The binder covered a patch of DNA N-6-adenine-methyltransferase where helices and neighbouring loops set acidic side chains beside a histidine, a cysteine and several nonpolar residues.

Target sequence: MTENEQKDSWRTPPALFKPLRRKYRFRYDMAASDANHLLPRYFTAEHSALDADWSELKGWKWCNPPYSDPLPWVECAAHGRRTVMLLNQDTSTKWAKLARKTANLIILLDWRIRFIHAVTGEVGPSNNKCQQLIIFDEAPPIGSAQIEIMSEGELREYLNR

Starting design, a 63-residue minibinder: MSEKERAIELLEKMLAVVNKELKKSEKIAEESGDKEIKEIIKMLRRMERKLSIARMIVEKEKN

The predicted pose of the binder on its target:
Amino acid sequence: MTENEQKDSWRTPPALFKPLRRKYRFRYDMAASDANHLLPRYFTAEHSALDADWSELKGWKWCNPPYSDPLPWVECAAHGRRTVMLLNQDTSTKWAKLARKTANLIILLDWRIRFIHAVTGEVGPSNNKCQQLIIFDEAPPIGSAQIEIMSEGELREYLNR
Amino acid sequence: MSEKERAIELLEKMLAVVNKELKKSEKIAEESGDKEIKEIIKMLRRMERKLSIARMIVEKEKN
């Protein structure tokens, strides 16, 4: 399955996305498609966010990018700030090391997200990996990112604060 | 001036040059639709991101 087919087919579950949207009030969906987007303002493979200046986009950005090559996405968020990014958990890759140096908070989810089919609404297969949320706030961190591990319930409590 | 402060000053000068060239190139691309200029813009944005990240990392280093 190509990355474009994946973005056309699979969507972040509402149970995860809605509380995040409430807390951060996202204005842009950075890695979407015309068939599958979570916000009225969005970028696609044809009009890629990787070609845009993220720092000039006012408001917060939601980014569930293709997972095959996360490094340019992490670079864009690290520069442009005000981004919540969803990626697989990893610590040793160039992109994971960069995220740890430049993000403010990394939340390791202790469960496996099941994405939702964008057309049918059906819950997708179990993931092979757990995901993490990477938060790039307006100001870069003084040191490395704070790292937290959260259950689904703990995340819900955190996002309601 | 420390080595850290000198490195930051250099990175900021480089960023200023890249940002100036980006603005010029973006205006040209808007007016002409030139495909080669659009590719140059992509390259300049990538340079801007890498320089900005480098400055951020240097700012964290101890003096």
């Amino acid at each position: 399955m190509t990355e474009n087919e994946q973005k056309d087919s699979w969507r972040t579950p509402p149970a995860l996305f809605k509380p995040l949207r409430r807390k951060y009030r996202f204005r842009y969906d950075m890695a979407a498609s015309d068939a599958n987007h979570l916000l009225p303002r969005y970028f696609t493979a044809e009009h890629s966010a990787l070609d845009a200046d993220w720092s000039e986009l006012k408001g917060w950005k939601w980014c569930n990018p293709p997972y095959s090559d996360p490094l340019p996405w992490v670079e864009c968020a690290a520069h442009g700030r005000r981004t919540v990014m969803l990626l697989n958990q990893d610590t040793s890759t160039k992109w994971a090391k960069l995220a740890r140096k430049t993000a403010n908070l990394i939340i390791l989810l202790d469960w496996r997200i099941r994405f939702i089919h964008a057309v049918t609404g059906e819950v997708g297969p179990s993931n092979n990996k757990c995901q993490q949320l990477i938060i790039f706030d307006e100001a870069p961190p003084i040191g490395s990112a704070q790292i937290e591990i959260m259950s689904e319930g703990e995340l819900r409590e955190y996002l309601n604060r | 001036m420390s080595e850290k402060e000198r490195a930051i000053e250099l990175l900021e000068k480089m960023l200023a040059v890249v940002n100036k060239e980006l603005k010029k190139s973006e205006k040209i691309a808007e007016e002409s639709g030139d495909k080669e200029i659009k590719e140059i813009i992509k390259m300049l944005r990538r340079m801007e991101r890498k320089l900005s990240i480098a400055r951020m990392i240097v700012e964290k280093e101890k003096n």

All structures, and all calls on whether binding rose, fell or held, were computed rather than measured.

At the start, the binder lay against the target along helix 2. Its K42 and K50 formed salt bridges with target D51 and E75, respectively. Its E48, R49 and S52 gathered around target H79, and I53 rested on target E75 and A78. Farther along, M56 and K60 reached the target loop containing P140 and P141.

The affinity of the first mutant, K42→A, R45→Y, K50→H and M56→H, probably sank far below that of the starting design. No reliable pose emerged. Both salt-bridging lysines were gone, as was the methionine lying against target T102 and P140, so lost charge pairing and poorer packing were both plausible causes.

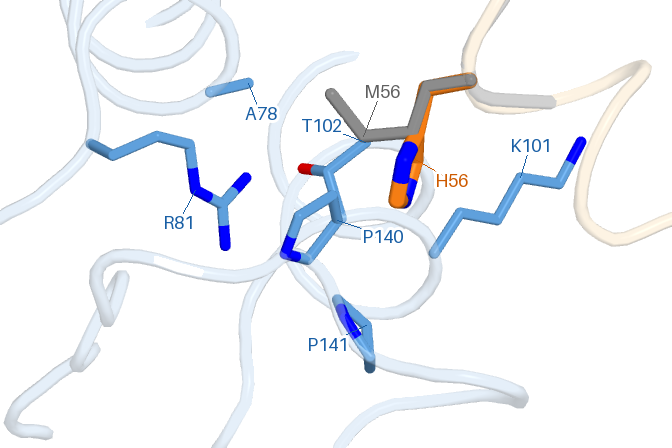
M56→H overlaid on the earlier pose near target T102 and P140, with the old side chain gray, the new one orange and target residues blue. Dashes in these pictures mark polar contacts in a single prediction; the text counts only contacts that most of the models share.

Carrying R45→L, E48→Y, S52→P and M56→A, the binder was predicted to interact far more weakly than the running best, and it could not be placed with confidence. S52 had hydrogen-bonded to target H79. Proline cannot replace that bond and may have distorted helix 2, while alanine at 56 offered little packing surface.

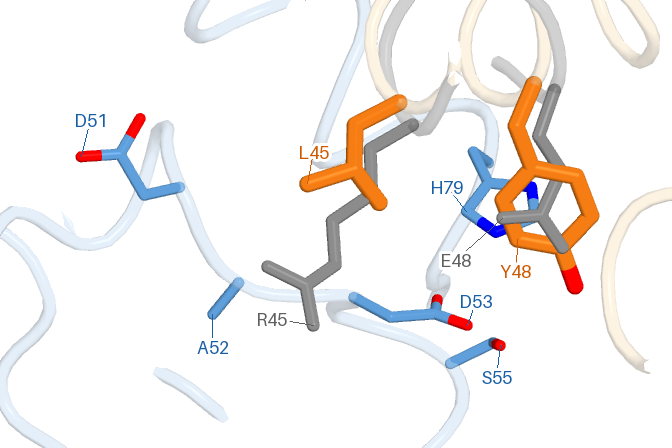
E48→Y and R45→L beside target D51, D53 and H79.

Versus the running best, R45→L, R49→G and K60→N were expected to bind far worse. The pose became uncertain. Glycine removed the side chain that had lain across target C76 and H79, and asparagine was perhaps too short to keep the lysine's hydrogen bonds to the target backbone at K101 and G143.

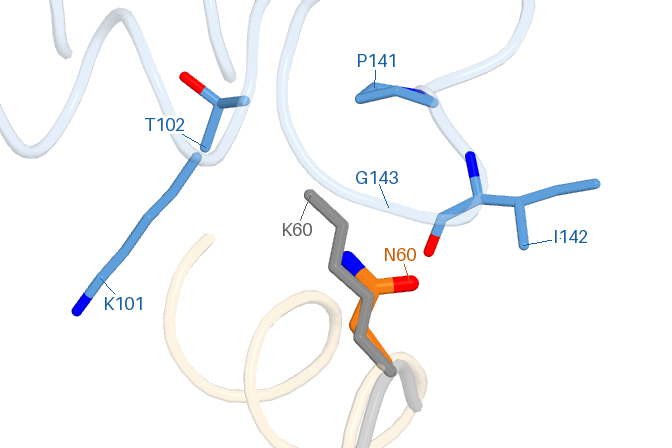
K60→N overlaid on the earlier pose near target K101, P141 and G143.

In predicted binding, R45→E, R49→F and I53→F brought no clear gain or loss, and they were not kept. The binder did adopt a different pose. E45 paired with target R41, F49 left target C76 and H79 for Y28, R41, Y42 and F43, and F53 met target F43 and H47. The phenylalanines may have suited this more aromatic patch, which said little about their fit at the original site.

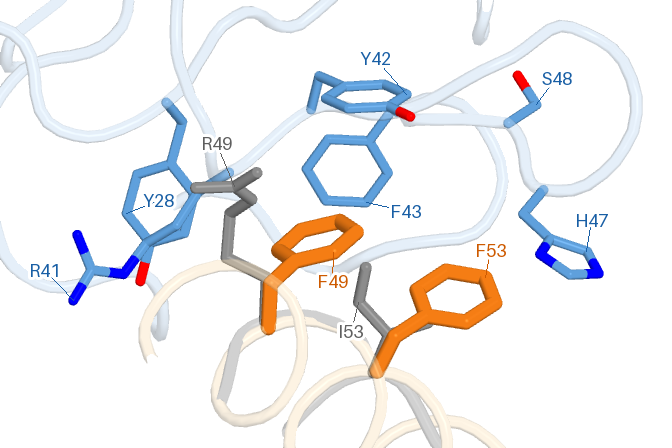
R49→F and I53→F near target Y28, F43 and H47, with the old binder overlaid on the new pose.

Grafting S52→G and K60→Y onto the running best improved its modelled grip. Glycine gave up the hydrogen bond to target H79 and only grazed that residue. Tyrosine settled against target P140 and I142, with a hydrogen bond between its backbone and that of target G143. An aromatic ring plausibly suited this nonpolar loop, although neither change was tested alone. Both were carried forward.

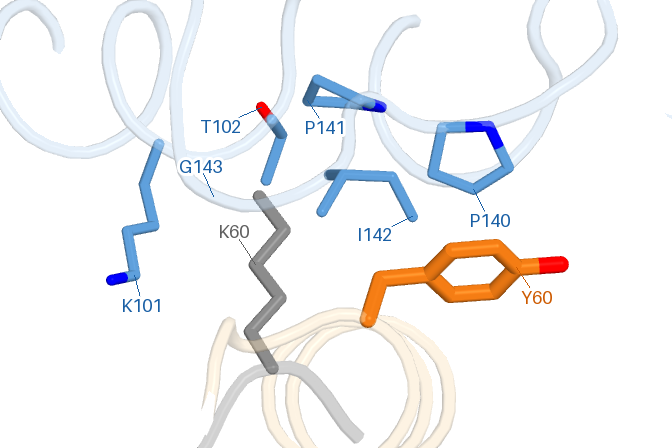
K60→Y beside target P140, I142 and G143.

Binding was evaluated for R46→V, K50→N and K62→I, which were predicted to hurt it badly and left no trustworthy pose. R46 had made no lasting contact, and K62 had only brushed the target loop. K50 had lain against target E75, making the loss of its length and positive charge a reasonable suspect.

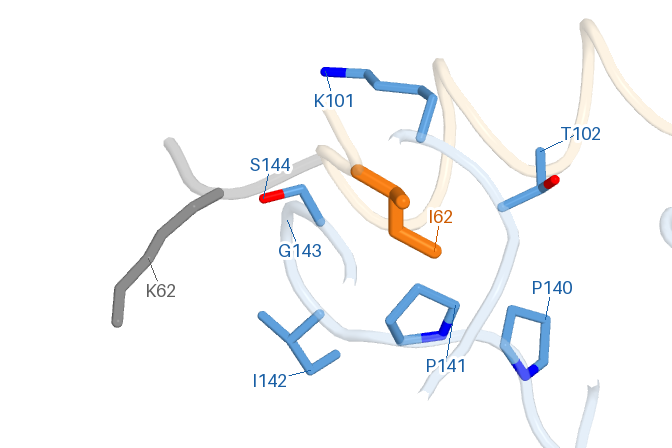
K62→I overlaid on the earlier pose near target I142 and G143.

The affinity of the R49→W and I57→Y mutant probably fell far below that of the running best. R49 had fitted against target C76 and H79, and I57 against target K101 and T102. Bulky rings may have crowded these sites, but there was no dependable pose to confirm it.

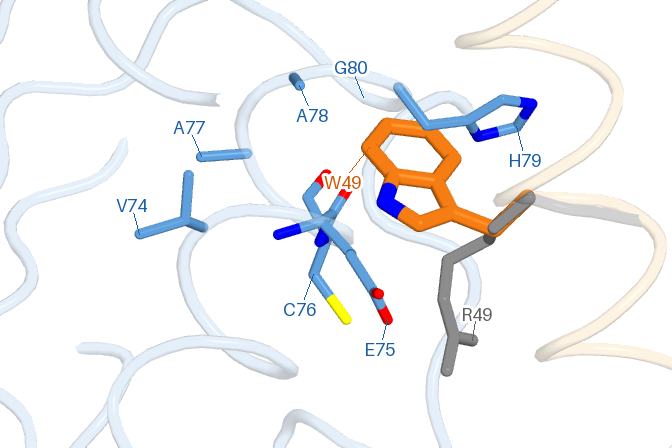
R49→W overlaid on the earlier pose near target E75, C76 and H79.

With R46→H and E61→A, the binder formed a much weaker computed interaction than the running best. Histidine just reached target E75, where arginine had held no steady contact, and alanine lost a glancing touch on target K101. These small differences did not explain so large a drop.

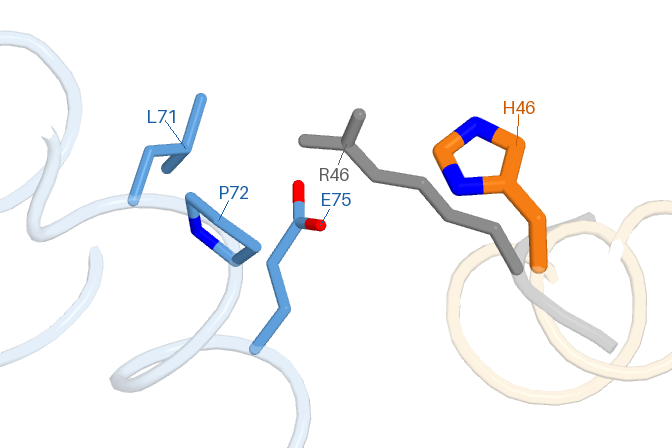
R46→H near target L71, P72 and E75.

Compared with the running best, the E39→Q and R55→K mutant was predicted to bind better, and both changes were kept. Neither helix 2 position engaged the target consistently before or after, so the contacts offered no explanation.

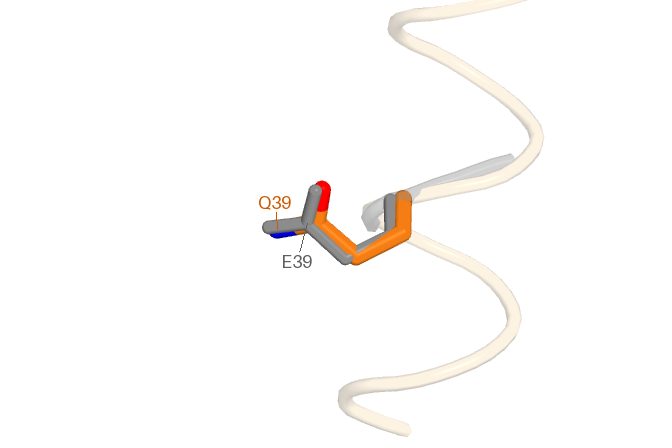
E39→Q, with no target residue close enough to be drawn.

In expected binding, L15→I, L22→F, R45→A and K50→R were an improvement over the running best. The two helix 1 positions stayed clear of the target, and alanine shed a faint contact with target D51. K50 had by now only rested against target E75, whereas R50 also formed a salt bridge, perhaps helped by its longer reach and broad charged group. Binder I57 gained packing against target K101. All four changes were carried forward, their separate shares unknown.

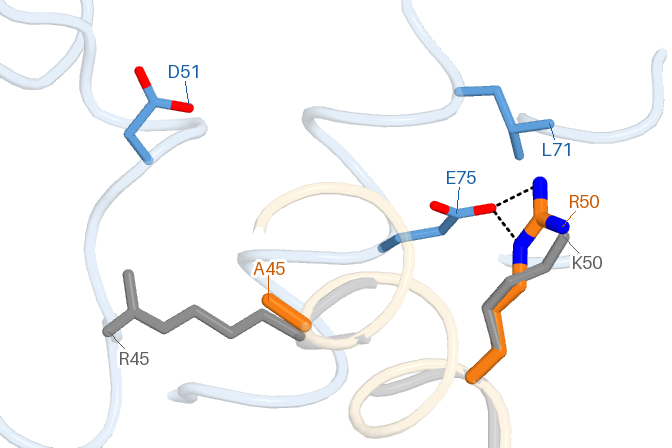
K50→R and R45→A near target D51, L71 and E75.

Adding R49→G and K62→E to the running best greatly loosened its predicted grip, and no convincing pose remained. K62 had only skimmed target I142 and G143. Glycine at 49 seemed the likelier cause, since it again removed the packing against target C76 and H79 and could also destabilize the helix.

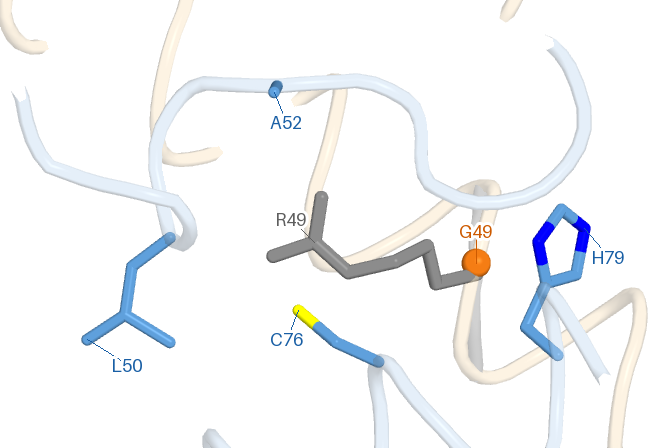
R49→G overlaid on the earlier pose near target C76 and H79.

R46→K and I53→V were evaluated next and severely hurt computed binding. In the running best, R46 had acquired a salt bridge to target E75, which lysine did not keep. I53 had touched target E75, A78 and H79, while the smaller valine reached only E75. Binder M56 picked up target A78, apparently without making up for these losses.

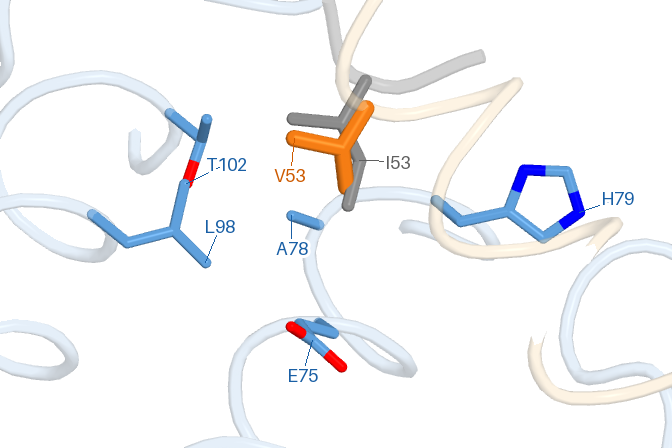
I53→V beside target E75, A78 and H79.

For R46→Y, R49→W and G52→S, affinity probably dropped far below that of the running best, and the binder's placement was unresolved. Serine had been tolerated in the starting design, so suspicion fell on the aromatic replacements. One removed a charge partner of target E75, and the other again put tryptophan where arginine had fitted against target C76 and H79.

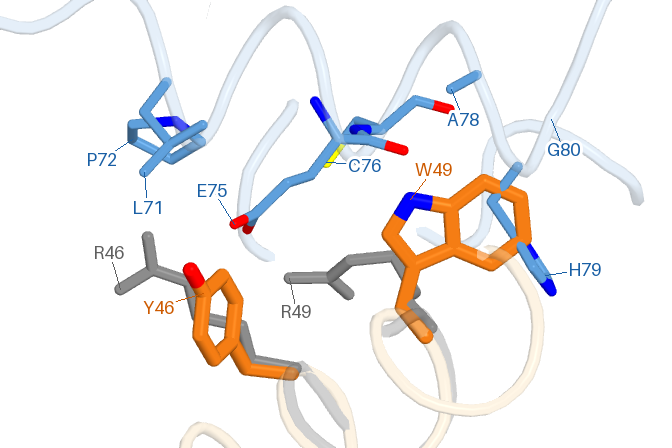
R49→W and R46→Y overlaid on the earlier pose near target E75, C76 and H79.

Bearing I53→N and M56→E, the binder was modelled to interact far more weakly than the running best, with no reliable pose. I53 had covered target E75, A78 and H79, and M56 had lain against target R81, T102 and P140. Polar replacements would be costly to strip of water and probably could not reproduce that packing.

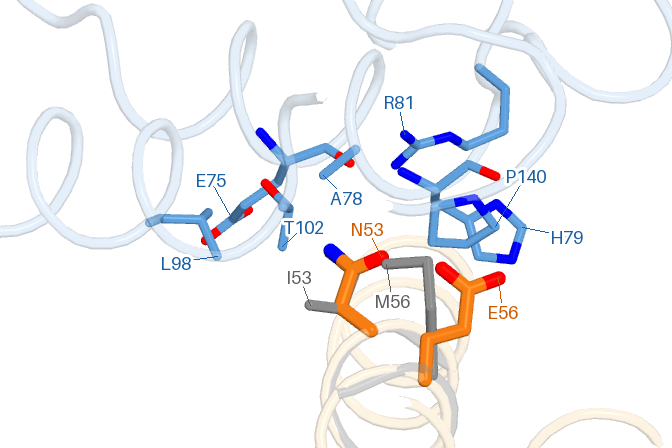
M56→E and I53→N overlaid on the earlier pose near target A78, T102 and P140.

Against the running best, E26→K, A29→Y and E48→L were predicted to bind better. The old residues had made no steady contacts, nor did Y29, while K26 lightly touched target D51 and A52, and L48 brushed target D53 and H79. Elsewhere, binder F22 now met target A52, K23 paired with target E56, and A45 packed against target D51. In exchange, R46 lost its bridge to target E75, I57 left target T102, and Y60 left target P141. Removing two negative charges near an acidic stretch may have let helix 1 join the interface. All three changes were kept.

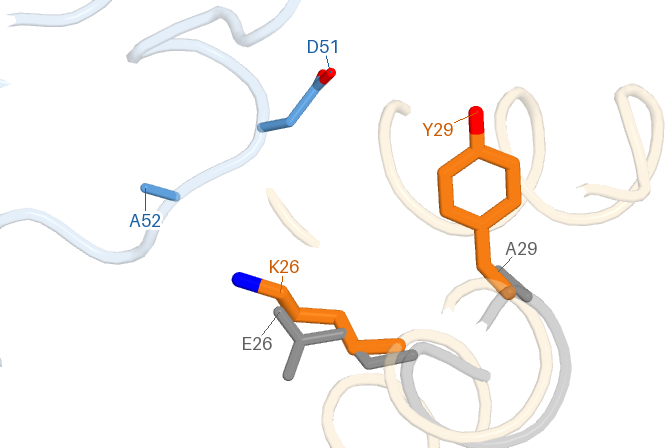
E26→K and A29→Y near target D51 and A52, with the old binder overlaid on the new pose.

For predicted binding, I41→M, K42→A, R49→H and R50→N were a large step backward, and the pose could not be settled. I41 had been marginal, but K42 had formed a salt bridge with target D51, and both arginines with target E75. Losing those positive charges together probably explained much of the decline.

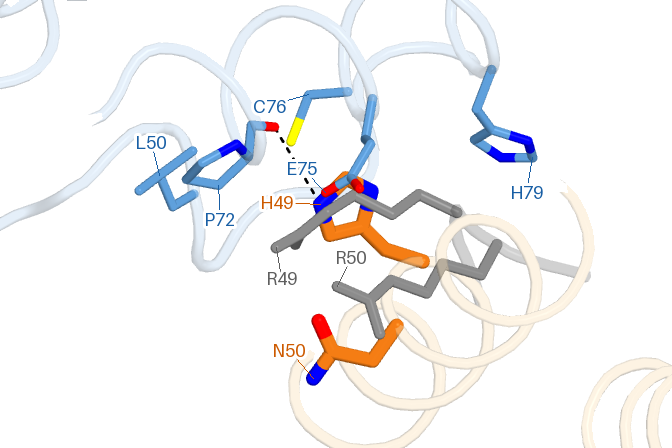
R49→H and R50→N near target E75, C76 and H79.

Grafting K20→R and E61→S onto the running best left its modelled grip about unchanged, and they were not retained. Position 20 in helix 1 and position 61 in the terminal loop had no persistent target contact in either form, consistent with that result.

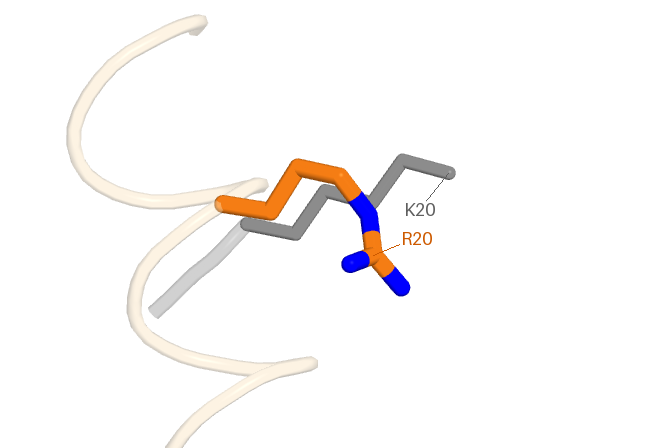
K20→R, with no target residue near enough to be drawn.

The best design overall was the mutant that added E26→K, A29→Y and E48→L to the earlier L15→I, L22→F, E39→Q, R45→A, K50→R, S52→G, R55→K and K60→Y. It was predicted to bind far better than the start, with a confidently modelled interface.

Final sequence: MSEKERAIELLEKMIAVVNKEFKKSKKIYEESGDKEIKQIIKMLARMLRRLGIAKMIVEYEKN

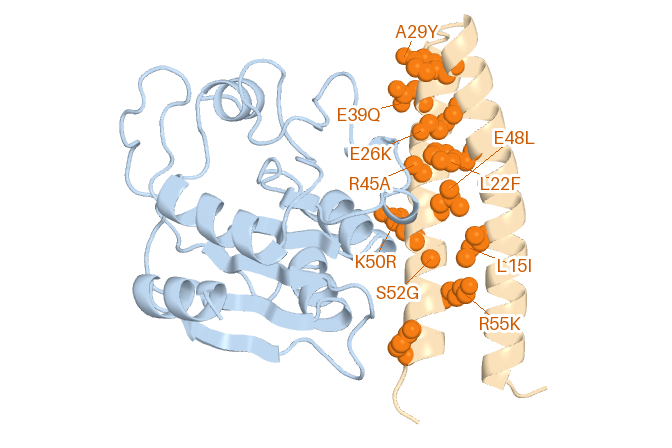
The whole final complex, with the target pale blue, the binder pale orange and side chains that differ from the start as orange spheres.

The predictions favored a binder that met the target's acidic residues with long, positive side chains: K42 for target D51, R49 and R50 for target E75, and K23 for target E56. R49 also lay across target C76 and H79. Nonpolar residues supplied further packing, with I53 against target E75, A78, H79 and L98, M56 against target T102 and P140, I57 against target K101, and the ring of Y60 against target P140. Near target D51 to D53, the favored design had aromatic F22, small A45 and no negative charge at binder positions 26 or 48.

The predictions disfavored mutants that removed the salt-bridging charges, put glycine or tryptophan at 49, placed proline in helix 2, or made 53 and 56 smaller or polar. Every mutant combined several changes, so each of these preferences remained an inference.